Engineer: The target is a nucleotidyltransferase domain-containing protein from Gammaproteobacteria.

Its sequence: MSISHSQSTAETSSANLALARQIIFDKFKGYSVQVYLFGSHARGNARPTSDIDVGILPAEPLPIGLLAEVRDALFESTIPVNIDLVNLSQTDESFKQHILQEAIVWFD

The starting antibody Fv, numbered sequentially along each chain: VH: QVQLVQSGAEVKKPGSSVKVSCKASGYDFEFSGMHWVRQAPGQGLEWIGVIFPYSDKTAYNQKFKGRATITADKSTSTAYMELSSLRSEDTAVYYCARLNNYLEGGIIEIMVWGQGTLVTVSS VL: QIQLTQSPSSLSASVGDRVTITCSASSSVLLLYWYQQKPGKAPKAWIYKASNLASGVPSRFSGSGSGTDYTLTISSLQPEDFATYYCQQLGLLSYTFGGGTKVEIK

Here is the predicted structure of the unmutated complex.
């Protein structure tokens, strides 16, 4: 690696985030859903091994099994960290609001 | 960098229609909804509606239901807002706007506005 | 549809005053933003996610709140701060704006 430690780490994390975003986007094509990055990556204090935390807010019920398909696609990808995919419509309001205050909109 | 460039000012007669365009650059057009907002002279901001380009789904402020039509052309990264049955109270500056939500493109979560399009409705 | 009520609709203040503007929502909002607008200009993003200052916004500005009640505060008003301030919510299928608060010179 010819890149400095901090720059290489940031570039690798950005590539993982971009790939995760694209996989999730492609799986949710045709559905009305807002997708958010939250957790340490959204707060800006993630380590290279940090989980990628993703929140989903569907505007309409999603087909049964769709989230499992998305999780499978993420698991089969080249992304080397865990990706936690949370349906925020199924969490309590206090938790959802806490998450959304720190979250970054990935797509809507 | 994200840019939204709108079509030029228009003068229209009551009862006619106007179609304003908004060409986007500097981001993947499909990742973000394109909102339309207007402001009549001396008045506040008023949300008209939104289109989500990847699904072509739209939502409208009920005040404009039946008169506003928002569309998008993904091949040109351009959104359009058409307002029909124009009245003098539709005289306003019309803005397109989107939330900058691309994590790798710099500052995230800041609304990006087009330059505005003045539509004047007069006899 | 979430309704946003800003208070006051206008205020007069002197340079150096502490100014507080409120935005009350009819139900809990997902994301709340503040904009500054000067006459003849497009609105500028000012505060995002209730409390984060946009780039270039002076530190005398602050935002706070959660759920239905939000505030924008200017700790010491400056001549360039005379403008109209709007709150905005981002929902699943809509944006909604408050009616605005015009801050004027006393």
């Amino acid at each position: 690696m010819s890149i400095s430690h901090s720059q290489s780490t940031a570039e690798t994390s950005s590539a993982n985030l971009a790939l995760a975003r694209q996989i999730i986007f492609d799986k949710f094509k045709g559905y009305s859903v807002q997708v958010y990055l939250f957790g340490s990556h959204a707060r800006g204090n993630a380590r290279p091994t940090s989980d990628i935390d993703v929140g989903i807010l569907p505007a309409e019920p999603l087909p049964i099994g769709l989230l499992a398909e998305v999780r499978d696609a993420l698991f089969e990808s080249t992304i080397p960290v865990n990706i936690d995919l949370v349906n925020l419509s199924q969490t309590d309001e206090s938790f959802k609001q806490h998450i959304l205050q720190e979250a970054i909109v990935w797509f809507d | 960098q994200v840019q939204l460039v709108q079509s030029g000012a228009e003068v229209k007669k009551p009862g006619s229609s106007v179609k304003v365009s908004c060409k986007a650059s500097g981001y993947d057009f499909e990742f973000s909804g394109m909102h339309w907002v207007r402001q009549a002279p001396g008045q506040g901001l008023e949300w008209i509606g939104v289109i989500f380009p990847y699904s072509d789904k739209t939502a409208y402020n009920q005040k404009f239901k039946g008169r506003a039509t928002i569309t998008a052309d993904k091949s040109t990264s351009t959104a359009y807002m058409e307002l029909s049955s124009l009245r003098s109270e539709d005289t306003a500056v019309y803005y397109c706007a989107r939330l900058n939500n691309y994590l790798e493109g710099g500052i995230i979560e800041i609304m990006v506005w087009g330059q505005g399009t003045l539509v004047t409705v007069s006899s | 549809q979430i309704q946003l009520t800003q208070s006051p609709s206008s205020l007069s203040a002197s340079v150096g005053d502490r100014v507080t503007i409120t935005c009350s929502a009819s139900s809990s909002v997902l994301l709340l933003y503040w904009y500054q607008q000067k006459p003849g200009k497009a609105p500028k993003a000012w505060i995002y996610k209730a409390s984060n200052l946009a780039s270039g916004v002076p530190s005398r500005f602050s935002g706070s709140g959660s759920g239905t009640d939000y505030t924008l505060t200017i700790s010491s008003l400056q001549p360039e701060d005379f403008a109209t301030y709007y709150c905005q919510q981002l929902g699943l299928l809509s944006y909604t704006f408050g009616g605005g608060t015009k801050v004027e010179i006393k």

Where is the site?

Analyst: It spans the target's C-terminal stretch, Ile104 to Asp108, helical residues including Arg21, Phe25 and Leu100, and a patch around Gln34 and Leu57. Every structure and outcome here is computed rather than measured.

Engineer: What does swapping heavy-chain Ile110 to Thr do?

Analyst: Predicted affinity is essentially unchanged. Neither side chain makes lasting target contact from this CDR-H3 position, and the parent sequence, the best so far, stays.

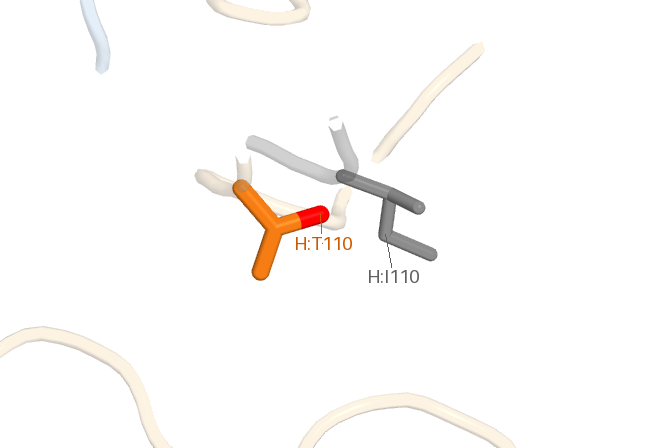
Heavy-chain Ile110 to Thr, old side chain gray and new orange, with no target residue (otherwise blue) near enough to draw. Dashes in these pictures mark polar contacts in a single prediction; the text follows the consensus of the predictions, so the two can differ.

Engineer: And heavy-chain Leu99 to Asp?

Analyst: It scores below the parent sequence. Leucine rests against target Val105, where a charge is probably unwelcome, though the variant cannot be placed reliably.

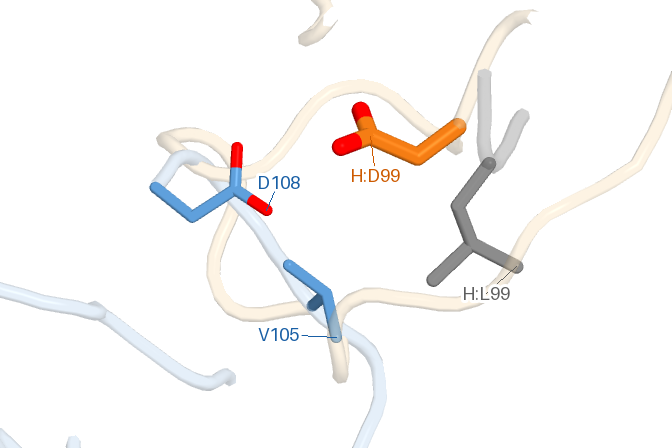
Heavy-chain Leu99 to Asp, overlaid near target Val105 and Asp108.

Engineer: Heavy-chain Lys57 to Tyr, with light-chain Lys49 to Trp?

Analyst: The pair is expected to reduce affinity. Heavy-chain Lys57 forms a salt bridge with target Glu60, and light-chain Lys49 hydrogen-bonds to the target's Ala103 backbone. Aromatics may forfeit both, but their placement is uncertain.

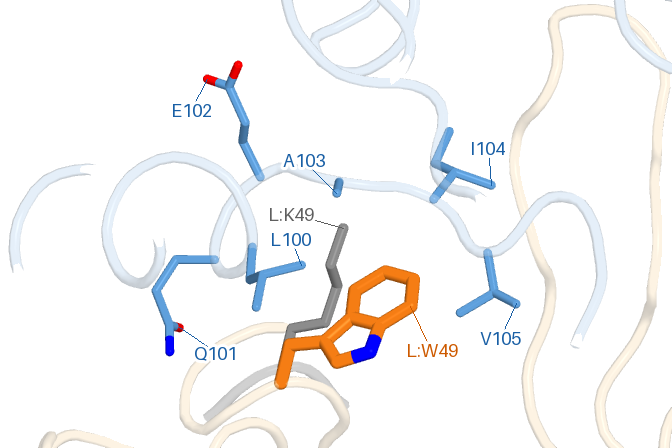
Light-chain Lys49 to Trp, overlaid near target Gln101 and Ala103.

Engineer: What about heavy-chain Phe52 to Arg and light-chain Lys49 to Ser?

Analyst: Predicted affinity increases, and both enter the parent sequence. In CDR-H2, arginine keeps phenylalanine's contact with target Asp108 and adds a hydrogen bond to its backbone. Serine still touches target Gln101 but loses the Ala103 bond. A positive charge plausibly suits the target's acidic end, though neither swap is isolated.

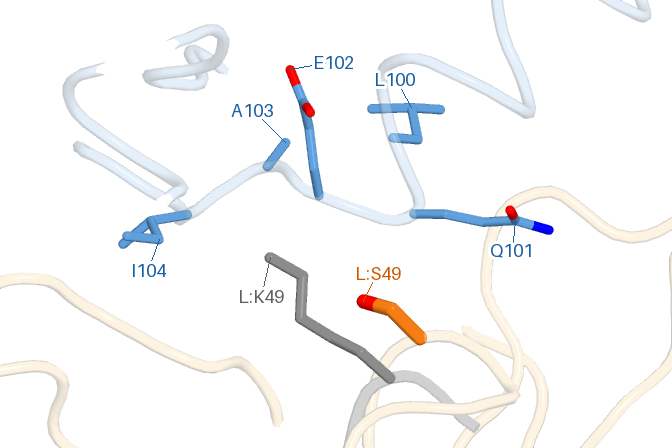
Light-chain Lys49 to Ser beside target Gln101 and Ala103.

Engineer: Heavy-chain Glu109 to Gln, plus light-chain Leu92 to Ile?

Analyst: This is a poorer predicted binder. Glutamine gains contacts along target Ala103 to Val105, and isoleucine keeps leucine's partners. However, heavy-chain Tyr54 and Asn101 each lose a hydrogen bond to the target backbone, which may outweigh the gains.

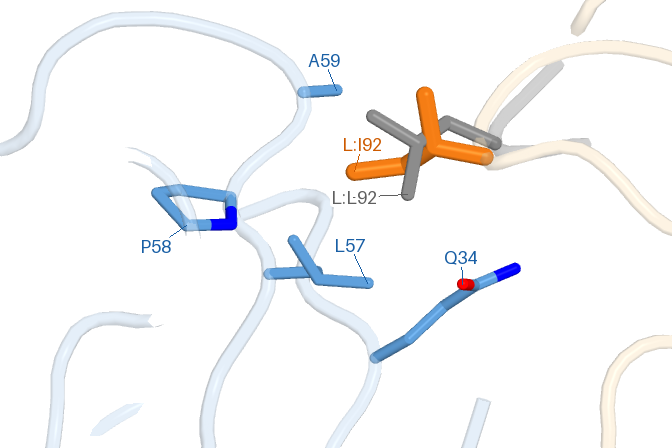
Light-chain Leu92 to Ile beside target Gln34, Leu57 and Ala59.

Engineer: How do heavy-chain Phe31 to Ile and light-chain Leu31 to Glu fare?

Analyst: They are predicted to impair binding. The CDR-H1 ring lies against target Arg21, Phe25 and Phe107, packing that isoleucine loses. Glutamate puts a charge against the target's nonpolar Leu100. Either could be responsible.

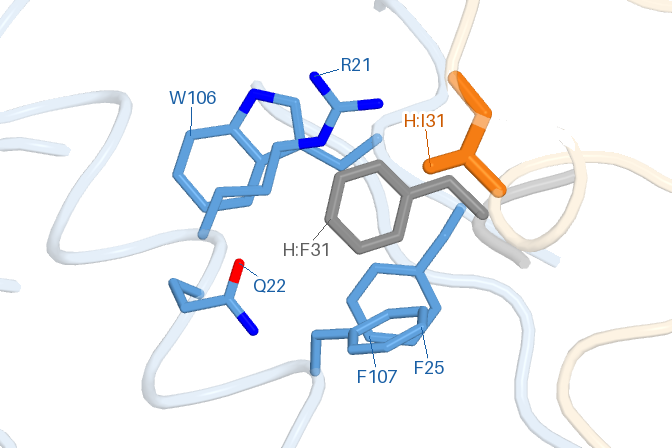
Heavy-chain Phe31 to Ile beside target Arg21, Phe25 and Phe107.

Engineer: Heavy-chain Glu109 to Gln, with light-chain Ser49 to Lys?

Analyst: This step scores above the parent sequence and replaces it. Glutamine meets target Val105, whereas glutamate has no stable partner. The restored lysine reaches the backbone of target Leu100 and Ala103, whose carbonyls suit its amino group. Glutamine's value may depend on the accompanying swap.

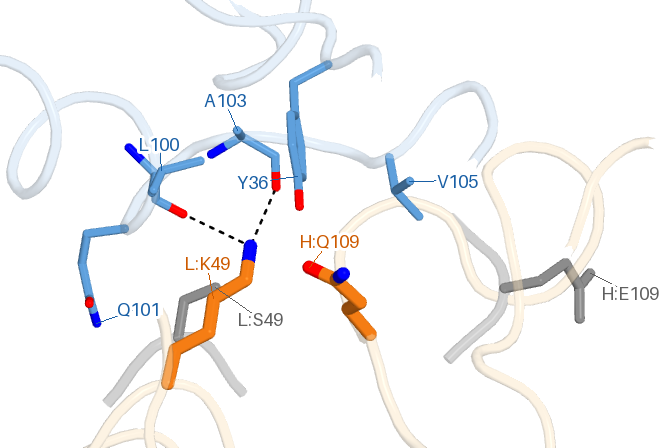
Light-chain Ser49 to Lys and heavy-chain Glu109 to Gln, with target Leu100, Ala103 and Val105.

Engineer: And light-chain Leu90 to Trp with Leu92 to Ile?

Analyst: These are expected to enhance affinity, and both carry forward. Neither residue at position 90 holds onto the target. Position 92 keeps target Leu57 and trades Gln34 for Ala59, while light-chain Tyr95 gains a hydrogen bond to target Gln34. Perhaps CDR-L3 settles differently.

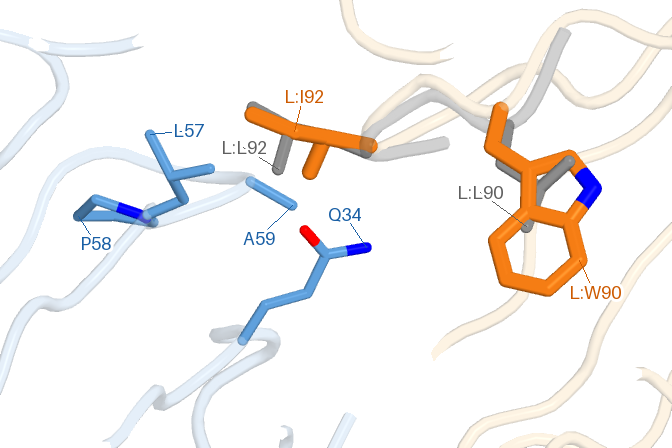
Light-chain Leu90 to Trp and Leu92 to Ile, with target Gln34, Leu57 and Ala59.

Engineer: Heavy-chain Arg52 to Tyr and Lys57 to Phe?

Analyst: Predicted affinity decreases sharply. Both rings touch the target, but the hydrogen bond to its Asp108 backbone and the salt bridge to its Glu60 disappear. These acidic residues seem to prefer positive partners.

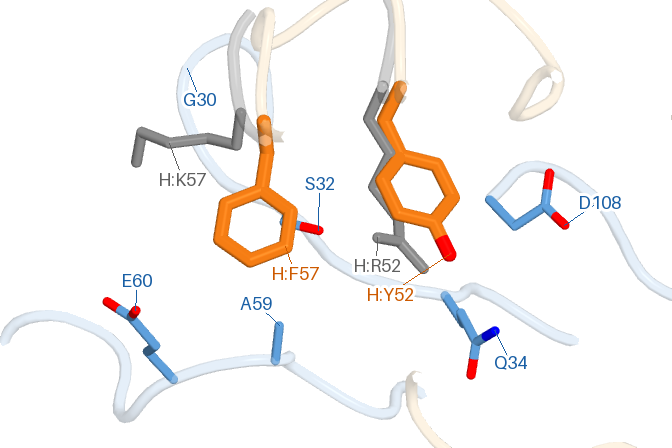
Heavy-chain Arg52 to Tyr and Lys57 to Phe, with target Ser32, Glu60 and Asp108.

Engineer: What happens with heavy-chain Asn101 to Val?

Analyst: It is a better predicted binder and becomes the parent sequence. Asparagine has no persistent contact, whereas valine nestles against target Trp106, and heavy-chain Leu103 picks up target Leu17 and Ala18. Added hydrophobic packing is the likely reason.

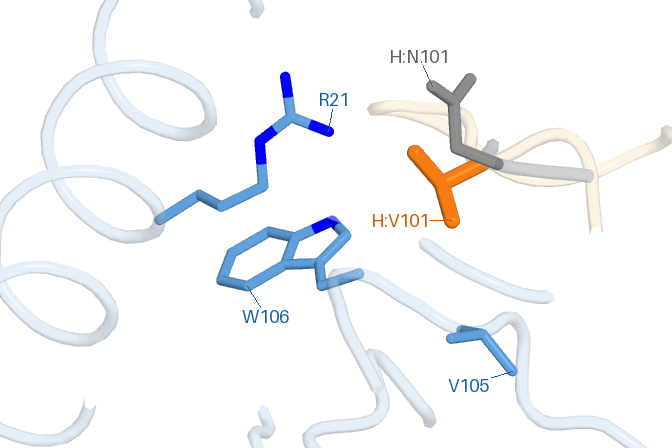
Heavy-chain Asn101 to Val beside target Arg21, Val105 and Trp106.

Engineer: Heavy-chain Leu103 to Glu, with light-chain Val29 to Gln?

Analyst: That scores far below the parent sequence. Leucine covers target Leu17, Ala18 and Arg21, while glutamate only grazes the last two. Light-chain position 29 merely brushes target Gln97 either way, so lost helix packing is the likelier cause.

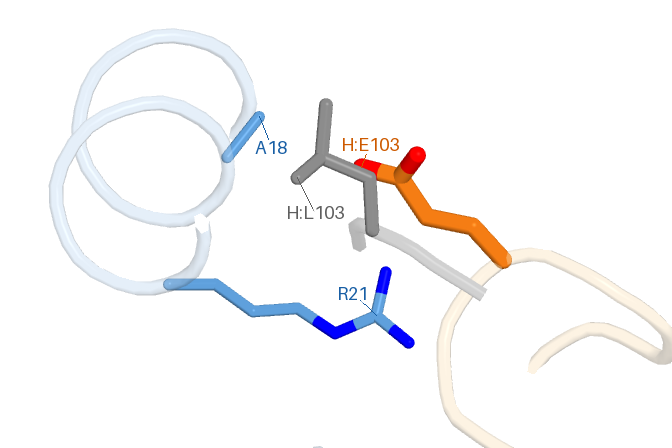
Heavy-chain Leu103 to Glu, overlaid near target Ala18 and Arg21.

Engineer: Heavy-chain Glu30 to Pro and Gly106 to Glu?

Analyst: Together they are predicted to impair binding. Proline retains little of the contact with target Phe25, and position 106 loses its backbone hydrogen bond to target Ala42. That bond may need glycine's flexibility, though the effects are not separated.

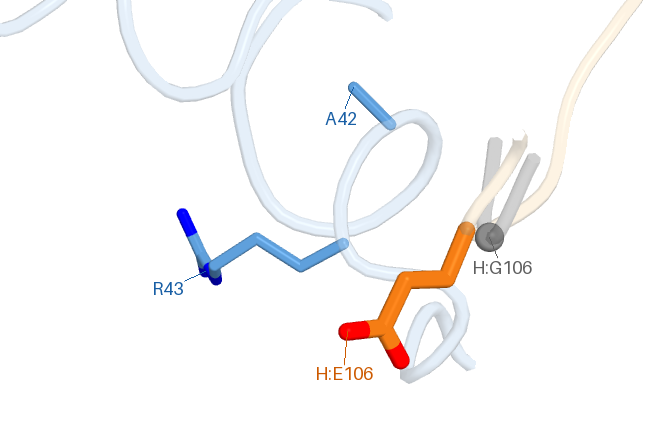
Heavy-chain Gly106 to Glu beside target Ala42 and Arg43.

Engineer: And heavy-chain Gln109 to Val?

Analyst: It is a much poorer predicted binder. In the parent sequence, glutamine lies along target Ile104 and Val105 and hydrogen-bonds to the latter's backbone. Valine's side chain cannot make that bond, a tentative explanation because no dependable pose emerges.

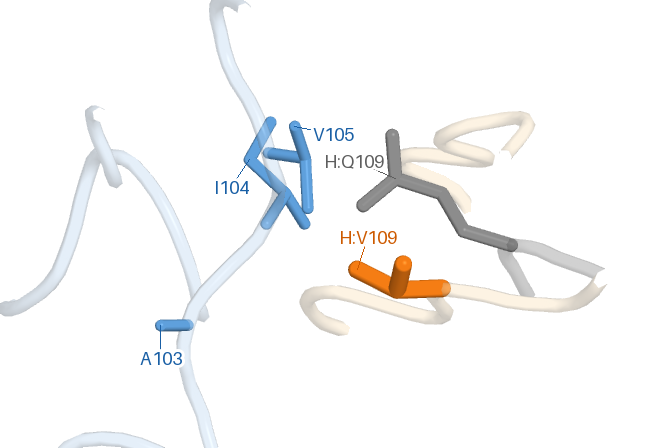
Heavy-chain Gln109 to Val, overlaid near target Ile104 and Val105.

Engineer: What about heavy-chain Tyr54 to Phe and Val101 to Leu?

Analyst: Predicted affinity decreases. Phenylalanine finds nonpolar neighbors but, lacking the hydroxyl, loses hydrogen bonds to the backbone of target Val33 and Asp108. Leucine meets target Val105 instead of Trp106, and heavy-chain Leu103 lets go of target Leu17 and Ala18. Both swaps may contribute.

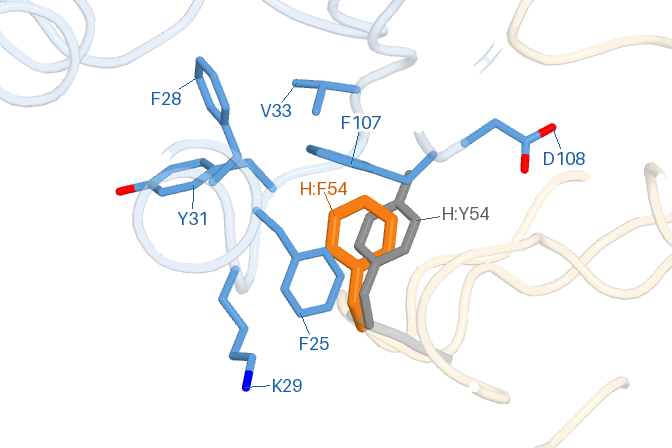
Heavy-chain Tyr54 to Phe beside target Phe25, Val33, Phe107 and Asp108.

Engineer: Heavy-chain Leu103 to Trp?

Analyst: It is expected to reduce affinity greatly. The antibody shifts, and tryptophan meets target Ser8 instead of Leu17, Ala18 and Arg21. The ring is probably too bulky for leucine's place.

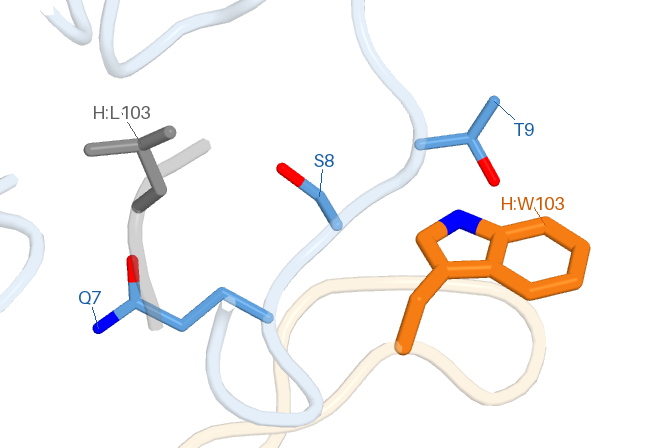
Heavy-chain Leu103 to Trp, overlaid near target Gln7, Ser8 and Thr9.

Engineer: Which design is best overall?

Analyst: The one with heavy-chain Arg52, Val101 and Gln109 and light-chain Trp90 and Ile92. It scores far above the start, with a confidently predicted interface.

Its sequence: VH: QVQLVQSGAEVKKPGSSVKVSCKASGYDFEFSGMHWVRQAPGQGLEWIGVIRPYSDKTAYNQKFKGRATITADKSTSTAYMELSSLRSEDTAVYYCARLNVYLEGGIIQIMVWGQGTLVTVSS VL: QIQLTQSPSSLSASVGDRVTITCSASSSVLLLYWYQQKPGKAPKAWIYKASNLASGVPSRFSGSGSGTDYTLTISSLQPEDFATYYCQQWGILSYTFGGGTKVEIK

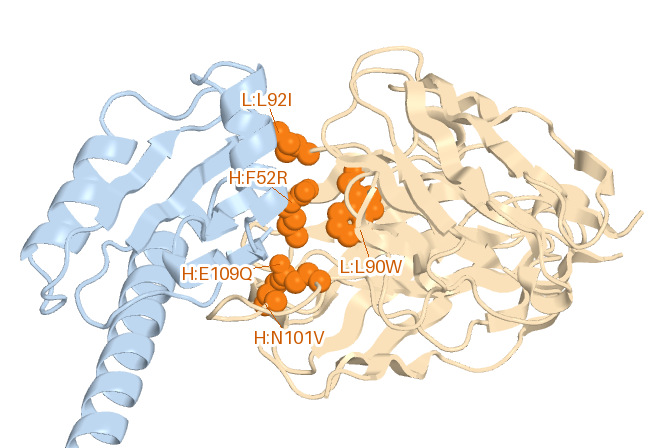
The final complex, target pale blue and binder pale orange, with changed side chains as orange spheres.

Engineer: So what does this target want?

Analyst: The predictions favor nonpolar side chains of the right size: heavy-chain Phe31 against target Phe25 and Phe107, heavy-chain Val101 against target Trp106, heavy-chain Leu103 against target Leu17 and Ala18, and light-chain Ile92 against target Leu57.

They also favor positive charges, with heavy-chain Arg52 at target Asp108, light-chain Lys49 at the target's Leu100 and Ala103 backbone, and perhaps heavy-chain Lys57. Heavy-chain Tyr54 and Gln109 supply further hydrogen bonds to the target backbone, and heavy-chain Gly106 allows a close approach.

They disfavor acidic residues at the nonpolar contacts, aromatics replacing those positive charges, valine at heavy-chain 109 and extra bulk at heavy-chain 103. Preferences drawn from paired swaps remain the least certain.